Designing a nanobody against a fungal thioredoxin-like protein

The target is a thioredoxin-like protein from Agaricomycetes, possibly a single domain of it: MFSAFNRTIPQLSIFHNTQSSSSKEALRLLQNALTVAQQNKAPLKFNLEVINDQPPTSDQLRTIQSYIKPSSPASPSPSIFISSHPTSDVQPNTIDDVVKLAKSNPNALKWPIVVDWDAGKAVVGNLQGVKSMLEEMRKEQTE

The starting binder is a nanobody of 113 residues: EVQLVESGGGVVQPGGSLRLSCVASRITSSGNTMAWYRQTPGNQRDWLATILPFGLTRYADSVKGRFTVSRDNAKNTVYLQMNSLRPEDTALYYCRDQPHGYWGQGTLVTVSS

Backbone model:
Amino acid sequence: MFSAFNRTIPQLSIFHNTQSSSSKEALRLLQNALTVAQQNKAPLKFNLEVINDQPPTSDQLRTIQSYIKPSSPASPSPSIFISSHPTSDVQPNTIDDVVKLAKSNPNALKWPIVVDWDAGKAVVGNLQGVKSMLEEMRKEQTE
Amino acid sequence: EVQLVESGGGVVQPGGSLRLSCVASRITSSGNTMAWYRQTPGNQRDWLATILPFGLTRYADSVKGRFTVSRDNAKNTVYLQMNSLRPEDTALYYCRDQPHGYWGQGTLVTVSS
Repeated sequence: MFSAFNRTIPQLSIFHNTQSSSSKEALRLLQNALTVAQQNKAPLKFNLEVINDQPPTSDQLRTIQSYIKPSSPASPSPSIFISSHPTSDVQPNTIDDVVKLAKSNPNALKWPIVVDWDAGKAVVGNLQGVKSMLEEMRKEQTE
Repeated sequence: EVQLVESGGGVVQPGGSLRLSCVASRITSSGNTMAWYRQTPGNQRDWLATILPFGLTRYADSVKGRFTVSRDNAKNTVYLQMNSLRPEDTALYYCRDQPHGYWGQGTLVTVSS
């Protein structure tokens, strides 16, 4: 039992690729979730920062990596950010390698990257994951 | 593993000010959301303030206008400036690595006449 429990308003970021259809759809889903429906829908409460065509920094990627549930098997940790189908010789060994690759070839990253900085949750190149994140947030905010 | 160490607590008269520090031992401090909480005996920890990695801050209504959170990422340190302190601010103050759930050991603040 507790006397004061303040809900925080989550701060979300989307690292958005303006040329990616899945990134555009993710952004639309996030923006629609904030829309005030005066009739019977409660909009979600969160702050959204939209970062256009800029990959996350090394520090941001390390933080995002820490939010993604690392499996105990061989950690493909930096490769979680790399889009499908480079050869094995383009597998990054470090987060700094991911940043270098993204600077030379932005399409090498999985887009979009959506992060809830308060809950420590991130979704990398996974539109269904964005939908699930919003659904989880809706459950928490309607309790 | 991240260790969080709070400091700056002490005894102060009502109306006084204190500045708390929270030093993180490892690399995650610059990229993590950090928060301050306080706890009185027998109660749950109450959220006070949050600072996001990009410097955006949020406050509980009970401390808004009196407390200010800030950070110095080069020093892996988060601060809580507490002004206009009241006896009901007496508590053990904790910083927290919010997404990962790591807590510091706490620093005691006593506001008494």

The site spans the target's N-terminal stretch (Ser3 to Thr8), strand residues including Gln11, Glu49 and Ile51, a helix face from Asp59 to Tyr67, and a loop carrying Trp117 and Asp118. The nanobody meets it with its three binding loops, CDR1 to CDR3, and part of its framework. Numbering runs sequentially along each chain and follows no antibody scheme. All structures and outcomes here are computed predictions, and none has been measured in an assay. Mutated residues always belong to the binder, and each variant is built on the running best and compared with it.

1. Problem: What does Arg58 to Ile do in CDR2? Solution: The variant ranks higher and becomes the running best. Arginine hydrogen-bonds to the backbone of target Ile9, whereas isoleucine rests against target Gln11. Elsewhere, binder Arg45 gains a backbone hydrogen bond with target Ala4, and binder Gln98 bonds to target Asp118. A compact hydrophobic side chain may suit this strand better than a long, flexible, charged one.

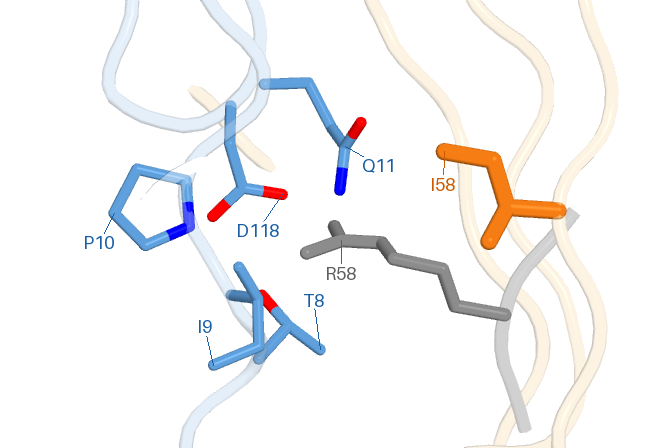
Arg58 to Ile near target Ile9 and Gln11, with the old side chain gray, the new one orange and target residues blue. Dashes in these pictures mark polar contacts in a single prediction; a bond that most other predictions lack is treated as absent in the text.

2. Problem: How do Asn32 to Arg, Leu52 to Phe and Arg96 to Gly fare, one in each CDR? Solution: Predicted affinity is far lower. In the running best, Asn32 grazes the target helix, Leu52 lies against target Gln11 and Trp117, and Arg96 against target Phe5. The variant has no reliable predicted placement. Crowding from the larger residues or lost contact with Phe5 could each be responsible.

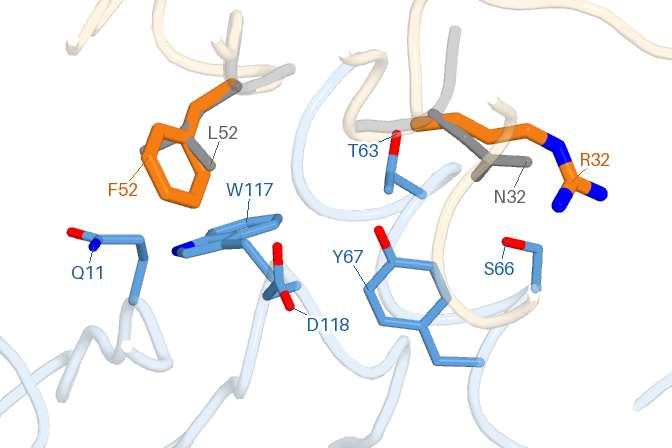
Leu52 to Phe and Asn32 to Arg, overlaid on the earlier pose near target Gln11, Tyr67 and Trp117.

3. Problem: What follows from Ser29 to Val in CDR1, with Gln98 to Leu and Pro99 to Arg in CDR3? Solution: This variant ranks far lower. Ser29 has no stable contact to lose, but Gln98 hydrogen-bonds to target Asp118 and Pro99 sits against target Tyr67 and Gly120. The mutated complex is too uncertain to read, so the CDR3 mutations are only the likelier suspects.

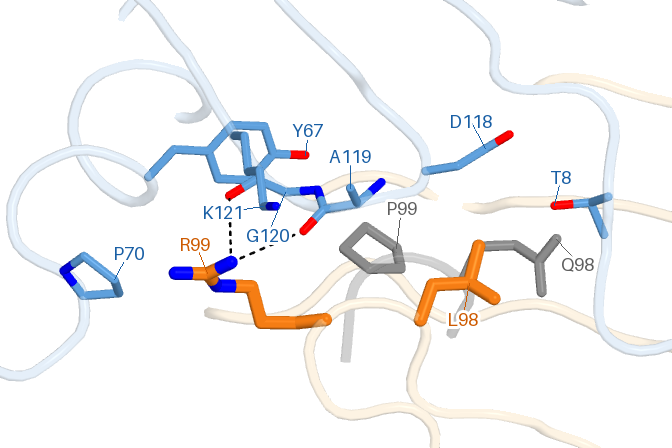
Pro99 to Arg and Gln98 to Leu near target Tyr67, Asp118 and Gly120.

4. Problem: What is the effect of Gly31 to Ile in CDR1? Solution: The mutation is expected to enhance affinity and is carried forward. Glycine only brushes Thr63 of the target helix. Isoleucine leans on target Asp59, and its backbone hydrogen-bonds to Thr63. A branched side chain adds contact surface and restricts the backbone, which may help settle the loop.

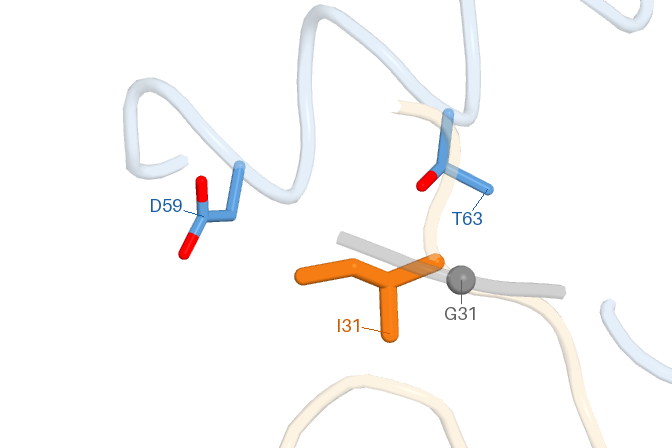
Gly31 to Ile beside target Asp59 and Thr63.

5. Problem: How does Ser29 to Val combine with Ser30 to Arg and Gln98 to Leu? Solution: Predicted affinity drops sharply. Position 29 still has no steady partner. Where Ser30 skims the helix, arginine forms a salt bridge with target Asp59 but also approaches the like charge of target Arg62. Leu98 still touches target Asp118 but cannot keep glutamine's hydrogen bond. Binder Pro53 gains contact with target Thr63, while binder Asn32 loses its bond to target Tyr67 and binder Tyr37 leaves target Phe5. Together, these costs appear to outweigh the salt bridge.

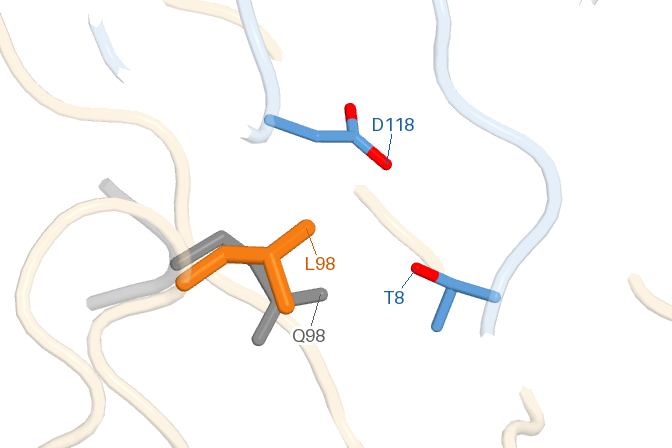
Gln98 to Leu beside target Thr8 and Asp118.

6. Problem: What happens in CDR2 with Pro53 to Gln, Phe54 to Met and Ile58 to Leu? Solution: The trio ranks far below the running best. The original residues cover target Trp117 (Pro53), Glu49, Gln60 and Trp117 (Phe54), and Gln11 (Ile58). No dependable binding arrangement emerges for their replacements. All are more flexible, so the loop may lose its shape.

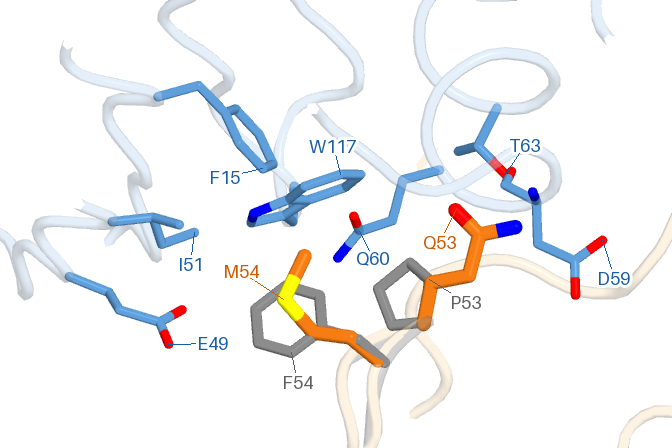
Phe54 to Met and Pro53 to Gln, superposed on the earlier pose near target Glu49, Gln60 and Trp117.

7. Problem: What comes of Ser30 to Pro, Leu52 to Asn and Phe54 to Ile? Solution: Predicted affinity is far higher, and all three enter the running best. Pro30 presses on target Asp59 and Arg62, where serine has only glancing contact. Asn52 keeps target Trp117 but gives up Gln11. Ile54 retains phenylalanine's partners and adds target Ile51, a natural hydrophobic match.
Nearby, the binder's Pro53 backbone bonds to target Gln60, binder Leu56 reaches target Glu49, and binder Asn73 bonds to target Asp59. The binder's Ile31 and Arg45 lose their backbone bonds, and its Gln44 leaves target Phe5. The loops seem to seat better, though no single mutation can take the credit.

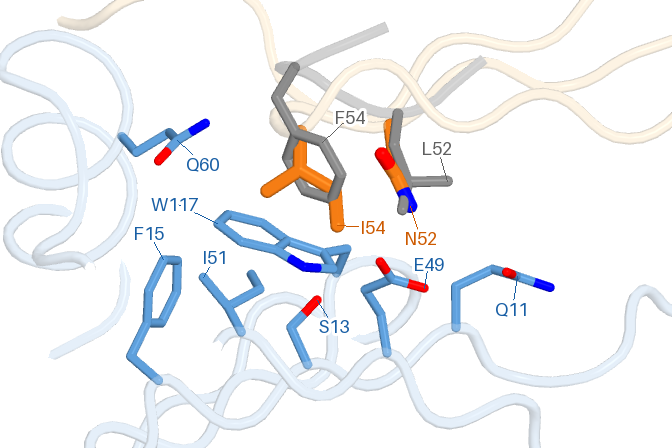
Phe54 to Ile and Leu52 to Asn among target Gln11, Ile51, Gln60 and Trp117.

8. Problem: What does Pro99 to Arg do on its own? Solution: It is expected to reduce affinity greatly. Proline now nestles against target Asp118 and Gly120. Arginine might in principle pair with that aspartate, yet the prediction finds no convincing complex. Proline's compact ring probably fits the space or holds CDR3 in shape, and this mutation could by itself account for variant 3.

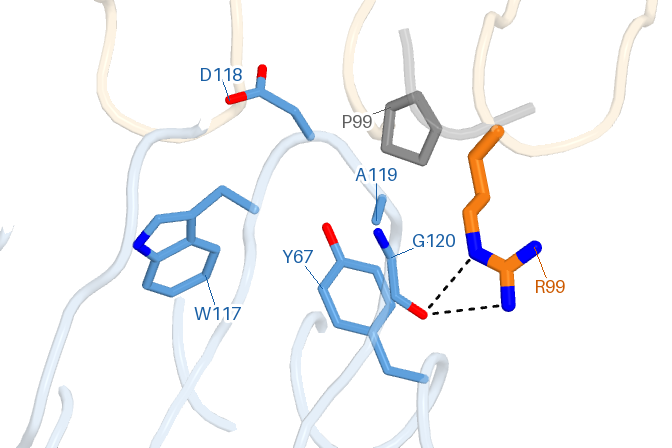
Pro99 to Arg near target Tyr67, Asp118 and Gly120.

9. Problem: Where do Ser29 to Gln, Ile54 to Phe and Leu56 to Val leave the design? Solution: It ranks far lower. Ser29 is at the fringe of the target helix, Ile54 lies among target Glu49, Ile51, Gln60 and Trp117, and Leu56 rests on Glu49. The variant's position is unresolved. Phe54 served in earlier designs, so any harm from it would depend on its neighbors, and the shorter valine may be to blame instead.

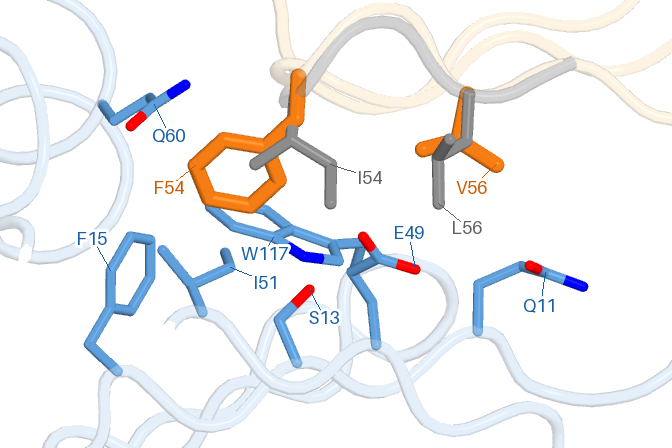
Ile54 to Phe and Leu56 to Val, placed on the earlier pose near target Glu49, Ile51 and Trp117.

10. Problem: How does Leu56 to Lys affect CDR2? Solution: The result is a much lower predicted affinity. Leucine lies against target Glu49, so lysine looks like a route to a salt bridge, but the variant cannot be placed with confidence. Leucine may be valued for covering the glutamate's carbon chain or supporting its own loop.

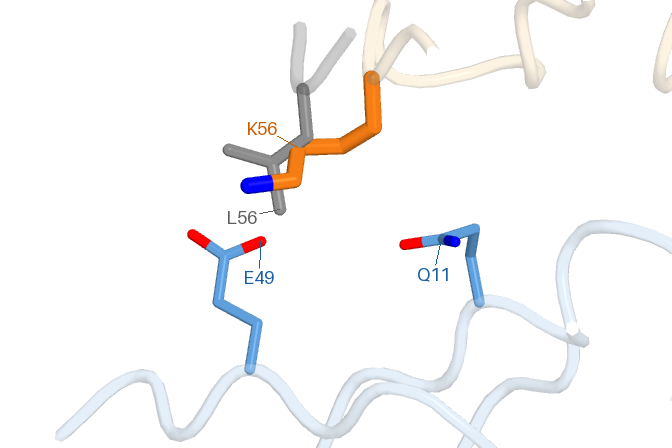
Leu56 to Lys near target Gln11 and Glu49.

11. Problem: What about Pro53 to Gln alone? Solution: The variant falls far down the ranking. Proline contacts target Trp117 while its backbone hydrogen-bonds to target Gln60, and glutamine yields no trustworthy complex. Proline rings sit well against aromatic side chains and constrain the backbone, so losing either property could explain this result and contribute to variant 6.

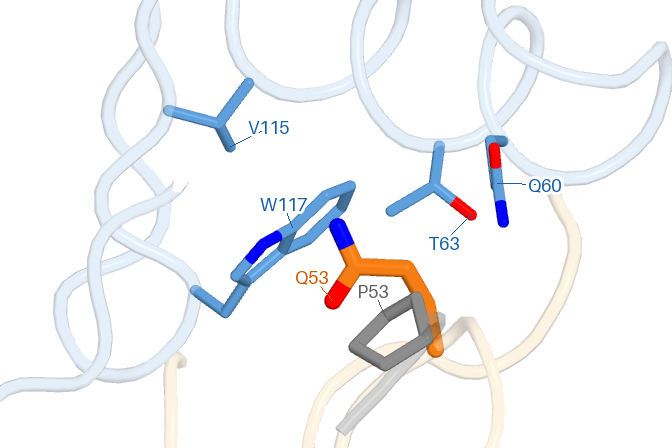
Pro53 to Gln, overlaid on the earlier pose near target Gln60 and Trp117.

12. Problem: How does Ile31 to Gln compare with the running best? Solution: It ranks lower. Isoleucine by now only grazes target Thr63, and glutamine restores the backbone hydrogen bond there. Binder Pro30 shifts from target Asp59 to Thr63, and binder Ile58 regains target Gln11. However, binder Asn73 loses its bond to Asp59 and binder Pro99 leaves target Gly120. These mixed changes offer no clear explanation.

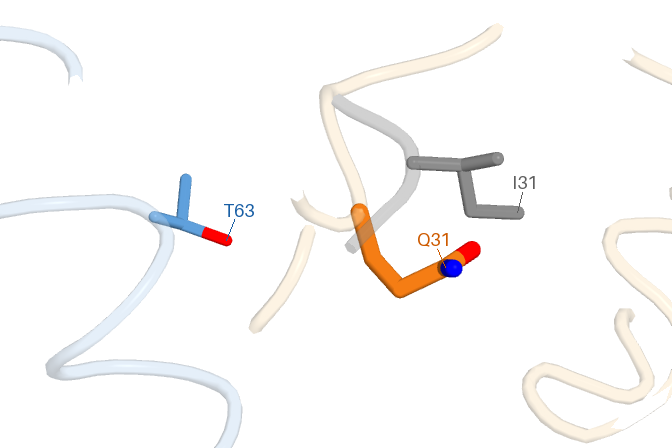
Ile31 to Gln beside target Thr63.

13. Problem: What is the outcome of Ile31 to Val, Ile54 to Trp and Pro99 to Asn? Solution: The set is expected to reduce affinity steeply. It trims a residue near target Thr63, puts a bulky ring in place of the isoleucine touching target Ile51 and Trp117, and removes the proline beside target Gly120. Without a credible predicted complex, crowding at 54 and a looser CDR3 both remain possible causes.

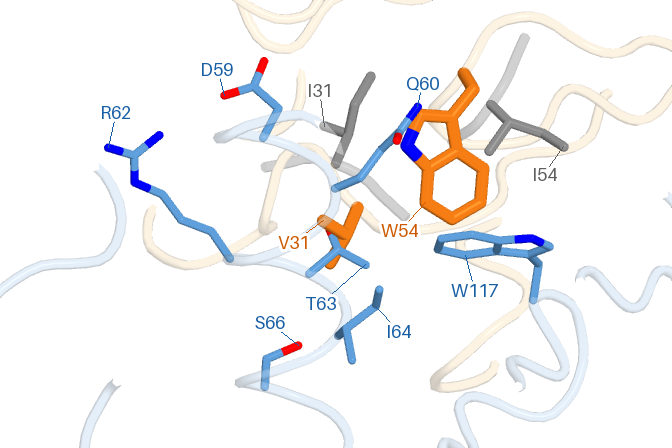
Ile54 to Trp and Ile31 to Val, superposed on the earlier pose near target Gln60, Thr63 and Trp117.

14. Problem: How do Thr33 to Ala in CDR1, Asn52 to Leu and Pro99 to Arg work together? Solution: They rank far lower. Thr33 hydrogen-bonds to the backbone of target Trp117, Asn52 touches the same residue, and Pro99 meets target Asp118 and Gly120. The new contacts cannot be established. Arg99 is highly damaging alone, so this says little about the other two mutations.

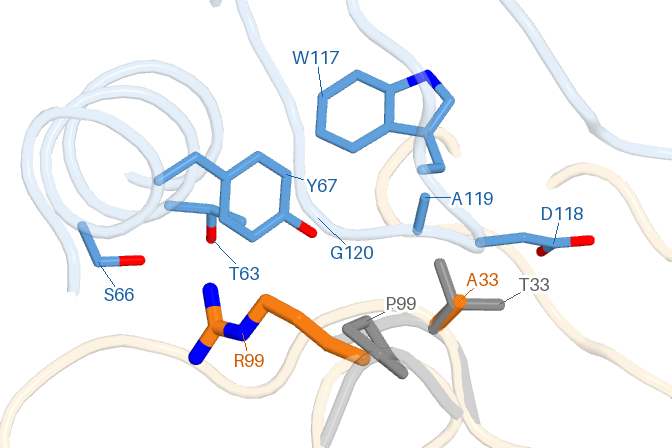
Pro99 to Arg and Thr33 to Ala, placed on the earlier pose near target Tyr67, Trp117 and Asp118.

15. Problem: What results from Thr33 to Ala and Asn52 to Leu with Gln98 to Glu? Solution: Predicted affinity is higher, making this the running best. Ala33 trades threonine's hydrogen bond for nonpolar contact with target Trp117, and Leu52 touches both Trp117 and target Gln11. Gln98 has only faint contact with target Thr8 and Asp118, whereas glutamate forms a salt bridge with target Arg7, despite Asp118's like charge nearby.
Binder Pro30 moves from target Asp59 and Arg62 to Thr63 and Ser66, and binder Ile31 regains Asp59 as binder Asn73 loses it. The gain may come from the salt bridge, the hydrophobic cover or both.

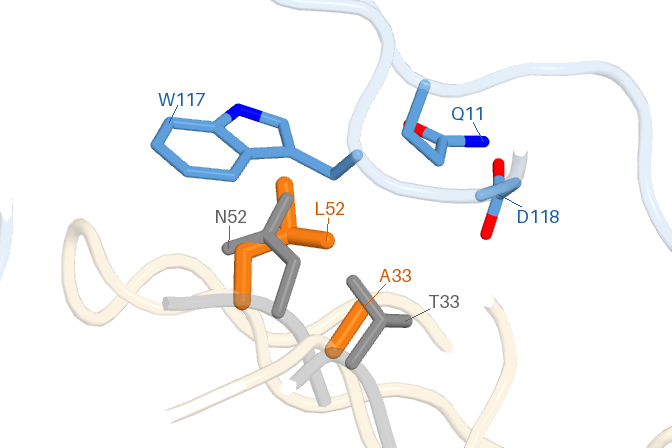
Asn52 to Leu and Thr33 to Ala around target Gln11, Trp117 and Asp118.

16. Problem: What do Leu52 to Arg, Ile54 to Met and Pro99 to Gly bring? Solution: A large fall in predicted affinity. Leu52 and Ile54 both flank target Trp117, and Pro99 now rests on target Tyr67. The variant settles into no reliable arrangement. A charge in the hydrophobic cluster, or extra flexibility in either loop, could be the cause.

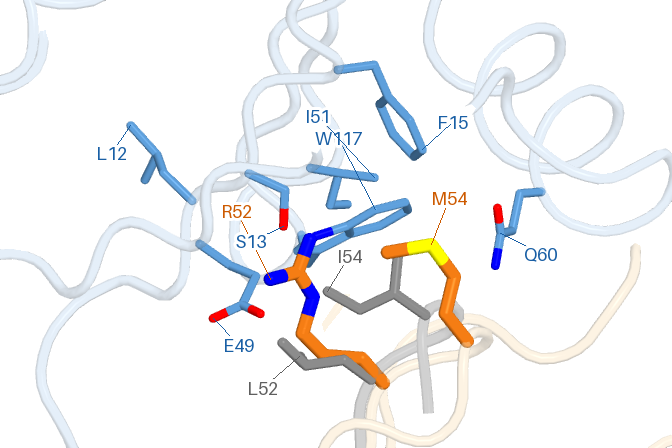
Ile54 to Met and Leu52 to Arg, overlaid on the earlier pose near target Glu49, Ile51 and Trp117.

17. Problem: What does Asn32 to Leu do in CDR1? Solution: The variant ranks far lower. Asparagine hydrogen-bonds to target Tyr67. Leucine is similar in size but its side chain cannot make that bond, and the predicted complex becomes uncertain. This suggests that the position needs a compact polar group.

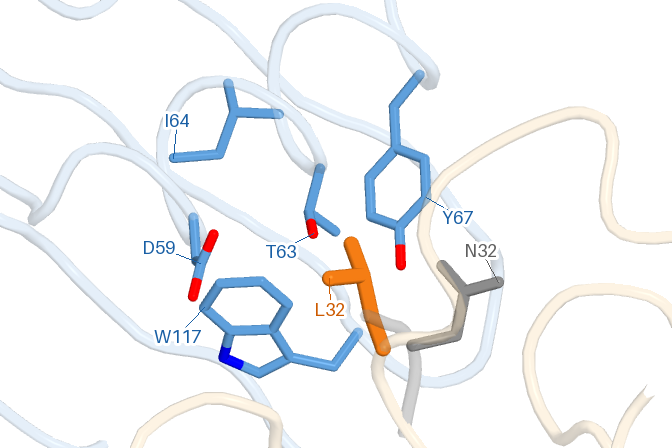
Asn32 to Leu, superposed on the earlier pose near target Thr63, Tyr67 and Trp117.

The best design overall is variant 15: EVQLVESGGGVVQPGGSLRLSCVASRITSPINAMAWYRQTPGNQRDWLATILPIGLTIYADSVKGRFTVSRDNAKNTVYLQMNSLRPEDTALYYCRDEPHGYWGQGTLVTVSS

It ranks far higher than the start and has a confidently predicted interface. It carries Ser30 to Pro, Gly31 to Ile, Thr33 to Ala, Phe54 to Ile, Arg58 to Ile and Gln98 to Glu, with position 52 back at leucine.

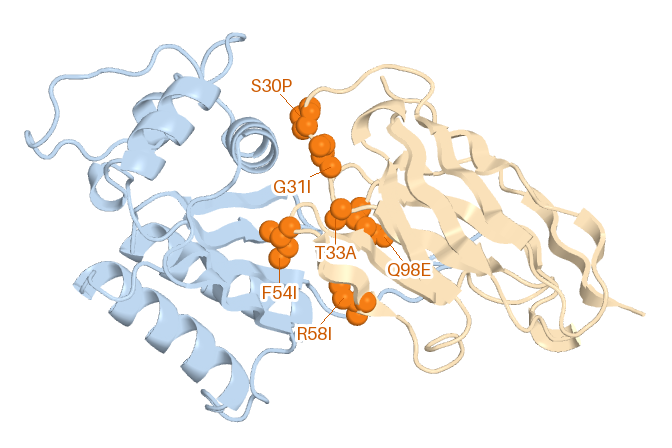
The final complex, with the target pale blue, the binder pale orange and side chains that differ from the start as orange spheres.

Against this target, the predictions favor compact nonpolar side chains around its Trp117, supplied by binder Ala33, Leu52, Pro53 and Ile54, with Leu56 and Ile58 extending the cover to target Glu49 and Gln11. Along the target helix they favor binder Pro30 and Ile31, with Asn32 hydrogen-bonding to Tyr67 and Pro99 resting against it. Binder Glu98 pairs with target Arg7, although its benefit, like those of Pro30, Ala33 and Ile54, is seen only in combination. The target's N-terminal stretch lies along unchanged residues: binder Tyr37, Arg45, Arg96 and Trp103 surround its Phe5, and binder residues 44 to 47 hydrogen-bond with its Asn6.

The predictions argue against replacing the binder's Pro53 or Pro99, making position 32 hydrophobic, or putting glutamine at 31. They also disfavor adding a positive charge merely because a target acid is close, as both Lys56 and Arg99 rank far lower.